# Side-chain substitutions in a nanobody directed at ribosomal protein bS16

The surface of bacterial small ribosomal subunit protein bS16 covered by this nanobody runs from a patch of tyrosines and prolines, across a loop and the exposed edge of a strand, to a helix near the C-terminus. All structures and binding effects described here come from computation, not experiment.

Target sequence: MVKIRLKRMGKKRKPFYHVVVADARTARDGKIIDKVGTYDPMTTPSTINIDLEKVTTWIKNGAKPTETAKKLIDIAEKAGK

Starting nanobody: QVQLQESGGGLVQPGGSLRLSCAASGRTSGYVYMGWFRQAPGKGREFVASIDEIVDYIDYTDSVKGRFTISRDNAKNTMYLQMNNLKPEDTATYYCARERPRVIGSPSSAPLHWGQGTQVTVSS

Predicted starting complex, target first:
Amino acid sequence: MVKIRLKRMGKKRKPFYHVVVADARTARDGKIIDKVGTYDPMTTPSTINIDLEKVTTWIKNGAKPTETAKKLIDIAEKAGK
Amino acid sequence: QVQLQESGGGLVQPGGSLRLSCAASGRTSGYVYMGWFRQAPGKGREFVASIDEIVDYIDYTDSVKGRFTISRDNAKNTMYLQMNNLKPEDTATYYCARERPRVIGSPSSAPLHWGQGTQVTVSS
């Protein structure tokens, strides 16, 4: 099963996240299939960068976003309106 | 759009505690930044604490670390500021604020939305 999830990058006090597509069986080892965006909680305001075209294609092909990734995707979709 | 309503302010003695609440209503989706600010008479509005909804990244101004705790309700739309060991210097009007994130490739302006404020007075 393929998931779209956040992967924490950056240092201990400087969180930065990639939004990635990964096989659910390898969630902890950090292997990824594709990178579809980023989330930076430390900017003012925080910054979302999502490639909606890639995300839409992956979901159509059966990828399942986590709750957290779904929140980011939903915000990015509505901002495109 | 989003409506913010603070509560929980009051008069308290030094060393005392208060818990502020900020309830959000109206169009609340997408306002992932949640913050507390304060303004003492004759001064500008100053940052106190923040939490983000996505990854629960928390930040505090130095003068409140170890005394104040920001949190949010899992049912969403409400955040809290637990204020312990209050000092006279904490006397201020406390405002909650919400902000939409910047989305790359979209219009970038996302002003802060503010509540009306709740008074906290720390006096012997």
């Amino acid at each position: 099963m393929v998931k779209i999830r956040l992967k924490r990058m950056g240092k201990k006090r400087k969180p930065f996240y990639h939004v990635v597509v990964a096989d659910a069986r390898t969630a902890r080892d950090g292997k990824i299939i594709d990178k579809v965006g980023t989330y930076d909680p430390m900017t003012t305001p925080s910054t979302i960068n999502i490639d909606l075209e890639k995300v839409t294609t992956w979901i159509k092909n059966g990828a399942k976003p986590t709750e957290t990734a779904k929140k980011l995707i939903d915000i990015a979709e509505k901002a495109g309106k | 759009q989003v409506q913010l309503q603070e509560s929980g302010g009051g008069l308290v003695q030094p060393g005392g505690s208060l818990r502020l609440s900020c309830a959000a209503s109206g169009r609340t989706s997408g306002y992932v930044y949640m913050g507390w600010f304060r303004q003492a008479p004759g001064k500008g509005r100053e940052f106190v604490a923040s939490i983000d909804e996505i990854v629960d990244y928390i930040d505090y101004t130095d003068s409140v670390k170890g005394r104040f705790t920001i949190s949010r309700d899992n049912a969403k739309n409400t955040m809290y500021l637990q204020m312990n060991n209050l000092k006279p210097e904490d006397t201020a009007t406390y405002y909650c604020a919400r902000e939409r994130p910047r989305v790359i490739g979209s219009p970038s302006s996302a002003p802060l939305h503010w509540g009306q404020g709740t008074q906290v007075t720390v006096s012997s």

Residues are numbered sequentially along each chain, without an antibody numbering scheme. The nanobody's CDR2 lies over the patch around target Y39 and P41, while CDR3 follows target P45 to N49 and reaches the helix at I75 and A76. Each candidate carries one nanobody substitution and is compared with the template, the best design up to that point.

## E99P

Replacing E99 in CDR3 with proline makes predicted binding weaker. Both residues rest against P45 in a target loop, so the contacts do not explain the difference. Proline restricts the backbone and removes an amide hydrogen, either of which may disfavor this CDR3 conformation.

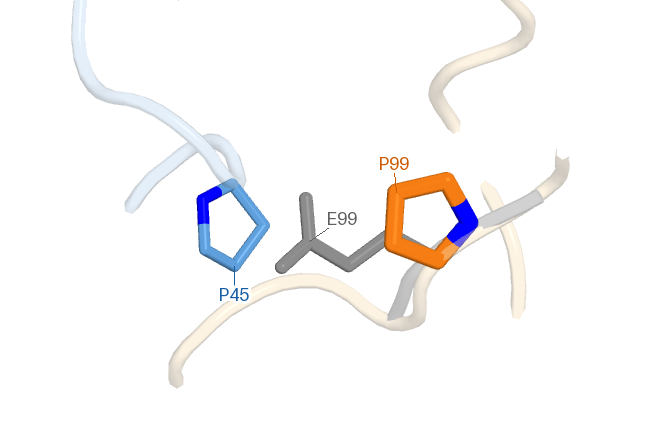
E99P beside target P45, with the old side chain in gray, the new one in orange and target residues in blue, as in every close-up. Only one of the repeated predictions is pictured each time, with dashes for its possible hydrogen bonds; the discussion ignores those that don't recur across predictions.

## P101Y

The CDR3 candidate P101Y ranks lower than the template. Tyrosine keeps the proline's contacts with target S46, I48 and I75 and adds Y39, while nanobody Y57 loses touch with target P41. The added contact brings no net benefit, perhaps because a compact, rigid proline fits better between strand and helix.

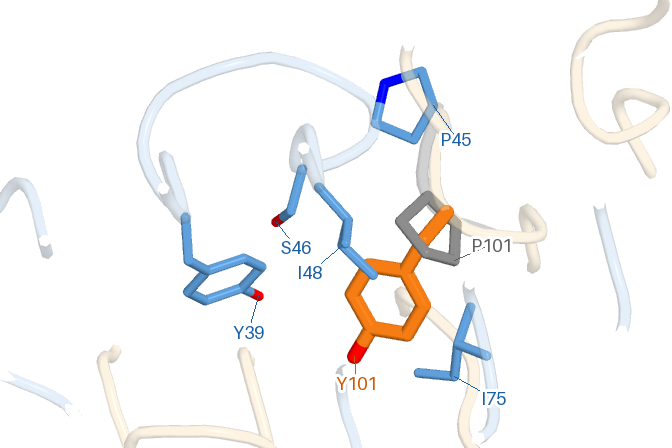
P101Y with target Y39, P45, S46, I48 and I75.

## R102I

With R102I, also in CDR3, predicted binding is essentially unchanged. The arginine engages target S46 and I48 through backbone-to-backbone hydrogen bonds, which isoleucine preserves while also touching P45. Elsewhere, nanobody S29 gains a hydrogen bond to target K78, and Y57 loses target P41. The main chain appears to matter most here, and the template keeps R102.

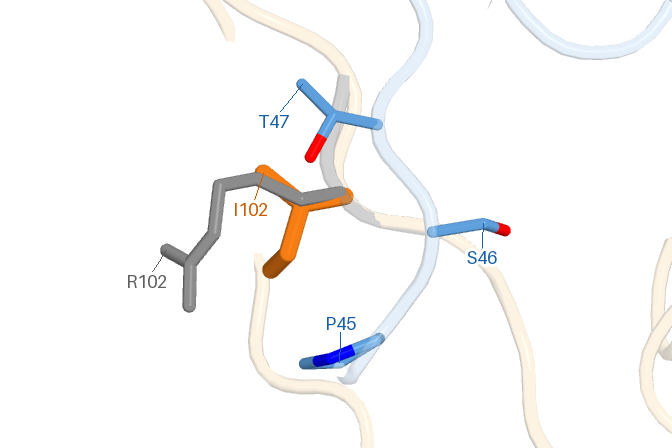
R102I alongside target P45, S46 and T47.

## E99D

E99D is a poorer predicted binder. Aspartate retains the negative charge but is a methylene shorter, and it only grazes target P45, against which glutamate lay. This suggests that the side chain needs enough length to reach the proline ring.

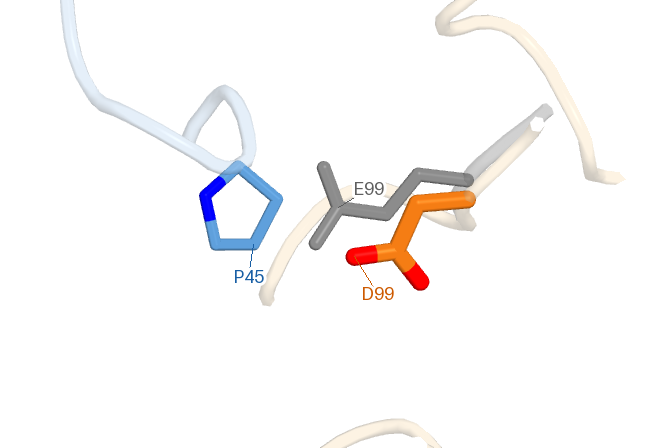
E99D next to target P45.

## Y57F

Removing a CDR2 hydroxyl through Y57F leaves the ranking about where it was. Phenylalanine still meets target P15 and M42, although the contact with P41 disappears. The aromatic ring seems sufficient for this nonpolar patch, but with no advantage to the change, tyrosine stays.

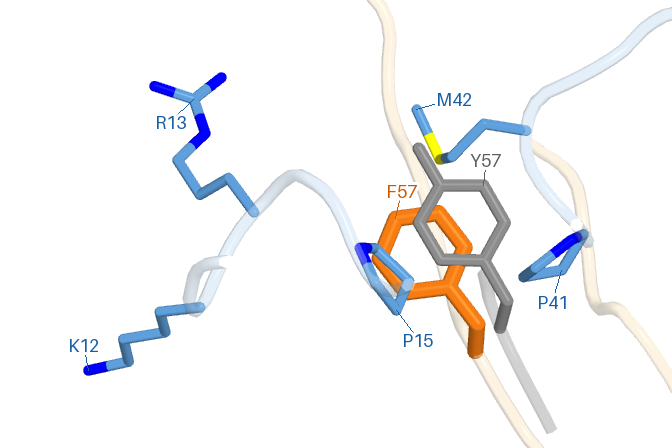
Y57F with target K12, R13, P15, P41 and M42.

## R102L

Leucine at position 102 gives a comparable predicted binder and is not adopted. The backbone hydrogen bonds to target S46 and I48 persist, and nanobody S29 again bonds to target K78. As with isoleucine, giving up the positive charge has little apparent cost.

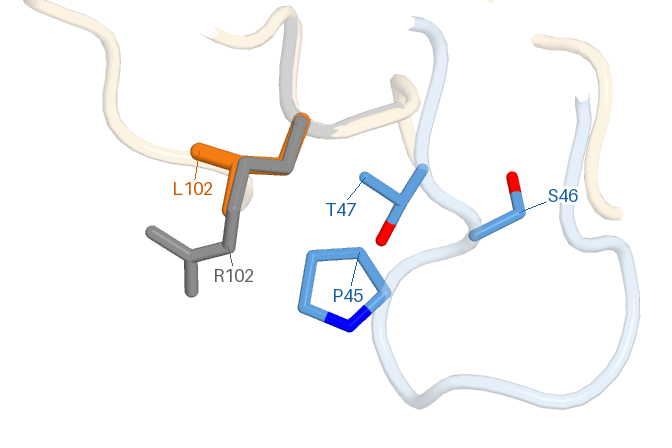
R102L alongside target P45, S46 and T47.

## E53Y

Predicted binding is weaker with E53Y in CDR2. Glutamate and tyrosine alike make only marginal contact with K71 on the target helix, and nanobody Y57 loses target P41. Since that loss also occurs in neutral candidates, the contacts offer no clear explanation. One possibility is that glutamate attracts the lysine from a distance.

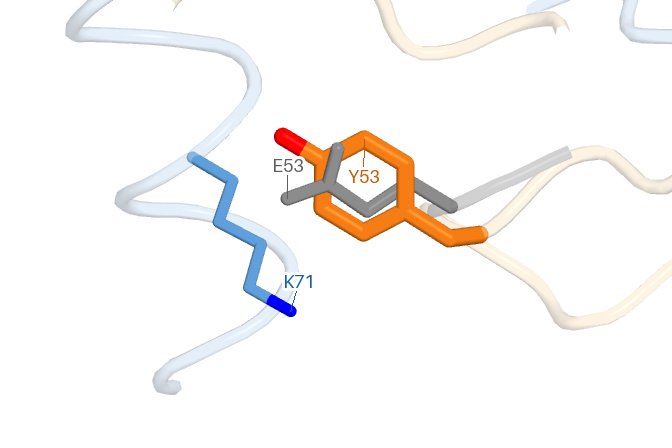
E53Y near target K71.

## D52E

Lengthening D52 in CDR2 to glutamate makes predicted binding much weaker. The hydrogen bond to target Y39 survives, and the longer side chain also presses against Y39 and P41, but the nanobody moves on the target. Its V32 now meets target I75, and its Y33 meets T44 and P45. Meanwhile, P101 leaves target I48, and R102 loses its backbone bonds to S46 and I48.

The extra methylene appears to be accommodated at the expense of the CDR3 strand pairing, for which the new contacts do not compensate.

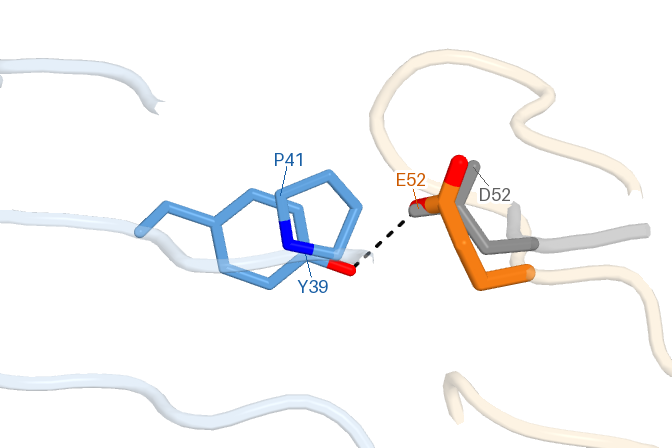
D52E with target Y39 and P41.

## I104Q

I104Q, in CDR3, ranks below the template. The isoleucine lies across target T47 and N49 and forms a backbone hydrogen bond with I48. Glutamine keeps that bond and the N49 contact, even adding a hydrogen bond to N49, but no longer covers T47. An exposed polar bond competes with water and may be worth less than a branched, nonpolar side chain on this strand.

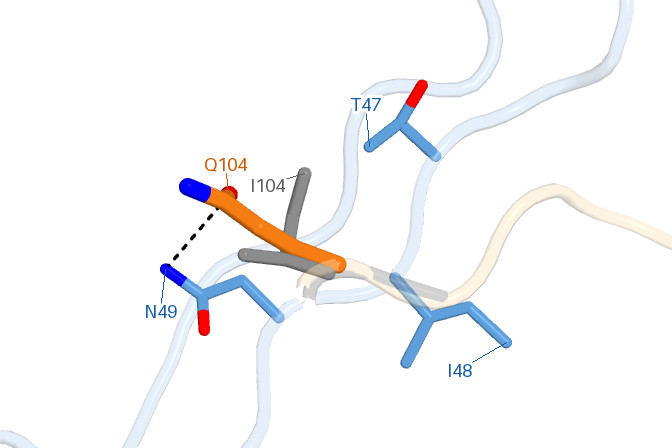
I104Q against target T47, I48 and N49.

## I104K

Lysine at the same position also yields a poorer predicted binder. It retains the backbone bond to target I48 and the contact with N49 while losing T47. Like glutamine, it is flexible, polar and unbranched at the β-carbon, so it may hold an extended backbone less well than isoleucine.

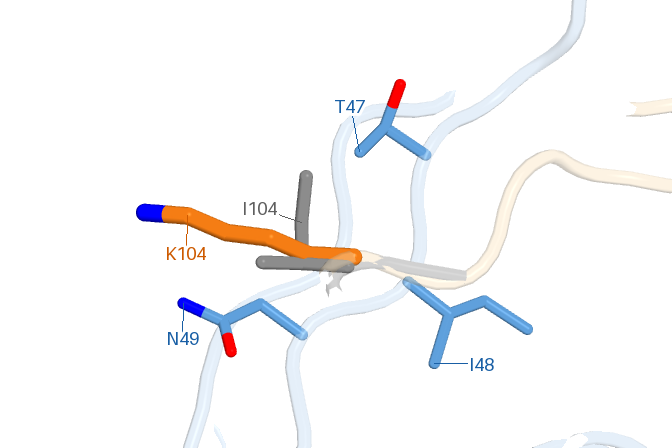
I104K against target T47, I48 and N49.

## V55I

The CDR2 substitution V55I makes little difference to predicted binding. Valine touches target Y17, Y39 and P41, whereas isoleucine trades Y39 for P15, and nanobody Y57 loses target P41. The added carbon seems to redistribute the nonpolar contact without improving it, and valine remains in the template.

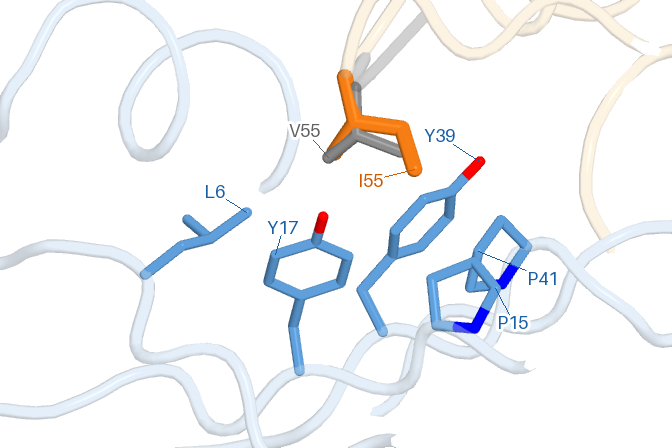
V55I among target L6, P15, Y17, Y39 and P41.

## D52F

D52F ranks far lower. No reliable bound arrangement emerges for this candidate, so its contacts cannot be described. Phenylalanine cannot reproduce the aspartate's hydrogen bond to target Y39 and is considerably larger. Taken with D52E, the result suggests a tight site that requires a short polar side chain.

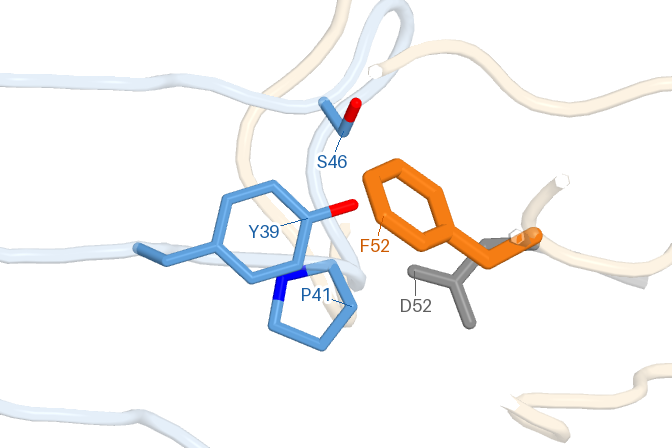
D52F, superimposed on the template's pose, with target Y39, P41 and S46.

## S106K

With S106K in CDR3, predicted binding is stronger. Serine touches target A79 and hydrogen-bonds to its backbone. Lysine keeps the A79 contact but bonds instead to the backbone of A76, near the end of the helix. Carbonyl groups at a helix C-terminus often lack partners, and a long, positively charged side chain is plausibly well suited to them. This candidate becomes the template.

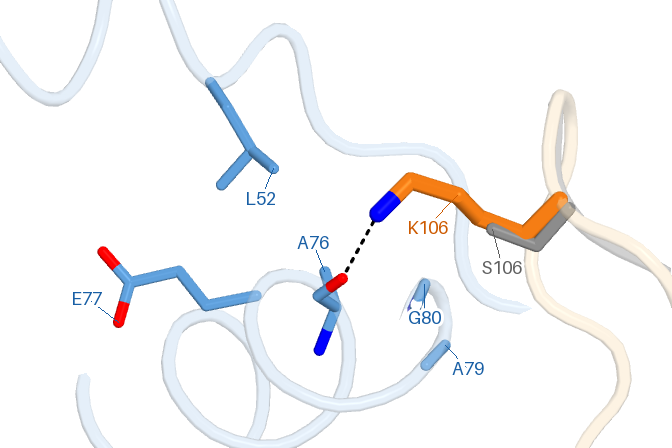
S106K with target L52, A76, E77, A79 and G80.

## E99R

On the template containing K106, E99R produces a better predicted binder. Arginine rests against target P45 as glutamate did, and nanobody A110 now joins it there. The long side chain and flat guanidinium group may help CDR3 close around the proline. No salt bridge to the target appears, so the role of the charge reversal is uncertain. The template now carries E99R+S106K.

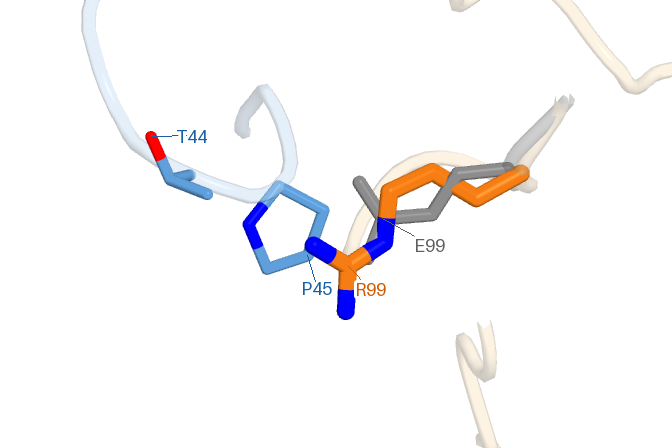
E99R beside target T44 and P45.

## R102M

R102M ranks about level with the new template and is not carried forward. Methionine adds a contact with target P45 and preserves the backbone bonds to S46 and I48. Its agreement with isoleucine and leucine supports the view that this position contributes chiefly through its main chain.

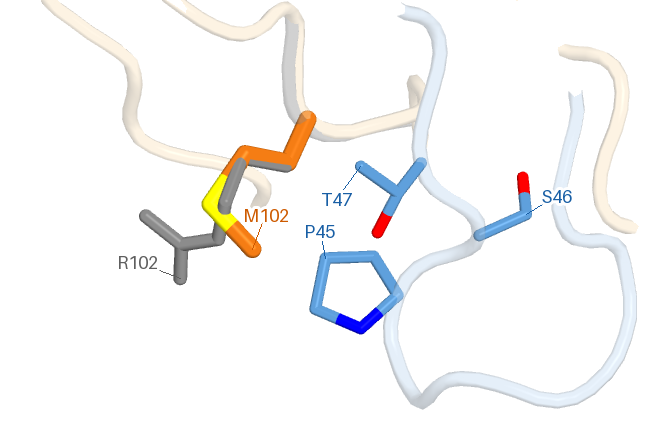
R102M alongside target P45, S46 and T47.

## V32F

Introducing V32F into CDR1 gives a much poorer predicted binder. Valine only brushes target Y39, S46 and I75, whereas phenylalanine lies against K71 and I75 on the helix. Nanobody I54 loses target K71, Y57 loses P41, and K106 gives up its hydrogen bond to A76 while gaining contact with G80. The ring probably crowds the helix and disturbs interactions in both CDR2 and CDR3.

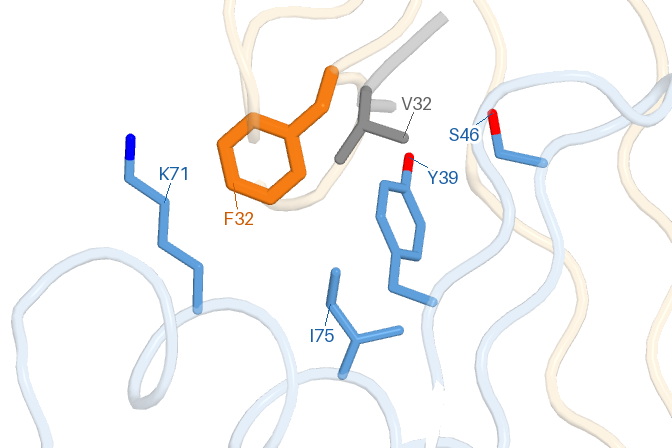
V32F with target Y39, S46, K71 and I75.

## R99K

Predicted binding becomes weaker when R99 is exchanged for lysine. The lysine still touches target P45, but nanobody A110 no longer does. Because both side chains are positive, charge alone does not account for the preference. Arginine's reach or shape may be what supports the fuller contact, and it is retained.

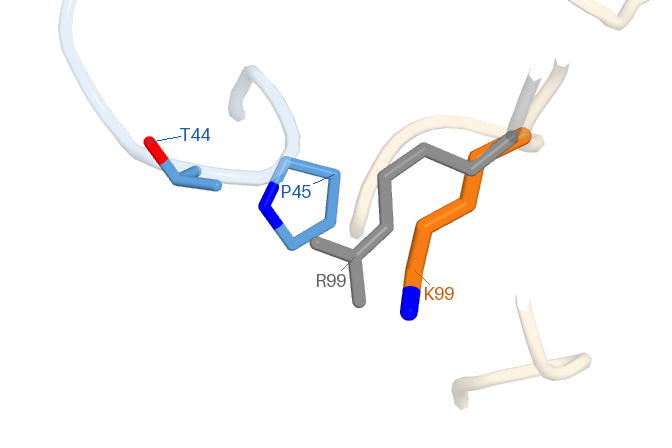
R99K beside target T44 and P45.

## I104V

I104V is neither a clearly better nor a clearly poorer predicted binder, so isoleucine stays. Valine keeps the backbone bond to target I48 and the N49 contact but loses T47. Glutamine and lysine also lost T47, which makes that loss an insufficient explanation for their lower rank. The nonpolar, β-branched character shared by valine and isoleucine fits the pattern better.

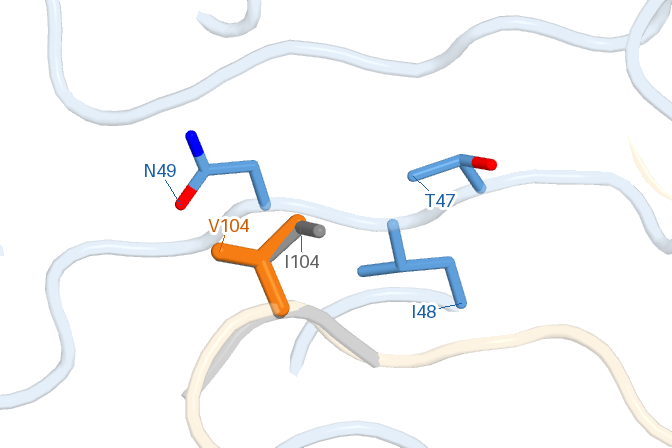
I104V against target T47, I48 and N49.

## The resulting design

The best design overall is E99R+S106K, whose predicted binding is much stronger than that of the starting nanobody. Its interface is modelled with confidence, and each substitution improved the ranking when it was introduced.

Final sequence: QVQLQESGGGLVQPGGSLRLSCAASGRTSGYVYMGWFRQAPGKGREFVASIDEIVDYIDYTDSVKGRFTISRDNAKNTMYLQMNNLKPEDTATYYCARRRPRVIGKPSSAPLHWGQGTQVTVSS

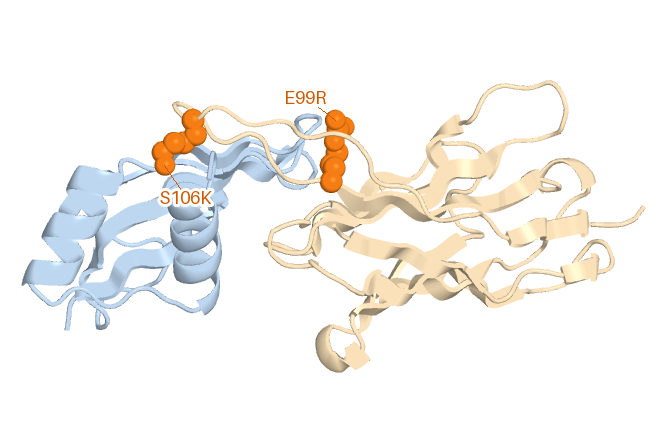
The final complex, with the target in pale blue, the nanobody in pale orange and the substituted side chains R99 and K106 as orange spheres.

## What the target asks of a binder

The predictions favor a CDR3 that pairs with the target backbone at S46 and I48 through nanobody positions 102 and 104. Position 102 accepts arginine, isoleucine, leucine or methionine, whereas 104 prefers the β-branched isoleucine or valine. Proline is preferred to tyrosine at 101, against target I48 and I75, and V103 covers target A76 and A79, although it was never varied. On either side of this segment, the favored residues are arginine at 99, joined by A110 against target P45, and lysine at 106, reaching the backbone at the helix end.

In CDR2, the predictions favor a short aspartate at 52 bonded to target Y39. Around it, the unvaried I54 bridges Y39 and the helix, valine or isoleucine serves at 55, and tyrosine or phenylalanine at 57 covers target P15 and M42.

The changes most to be avoided are added bulk at nanobody positions 52 and 32, which carries the largest predicted penalties. Tyrosine at 53, long polar side chains at 104, and proline, aspartate or lysine in place of arginine at 99 are also disfavored. On this surface, new contacts appear to help only when the strand pairing and the fit around Y39 remain intact.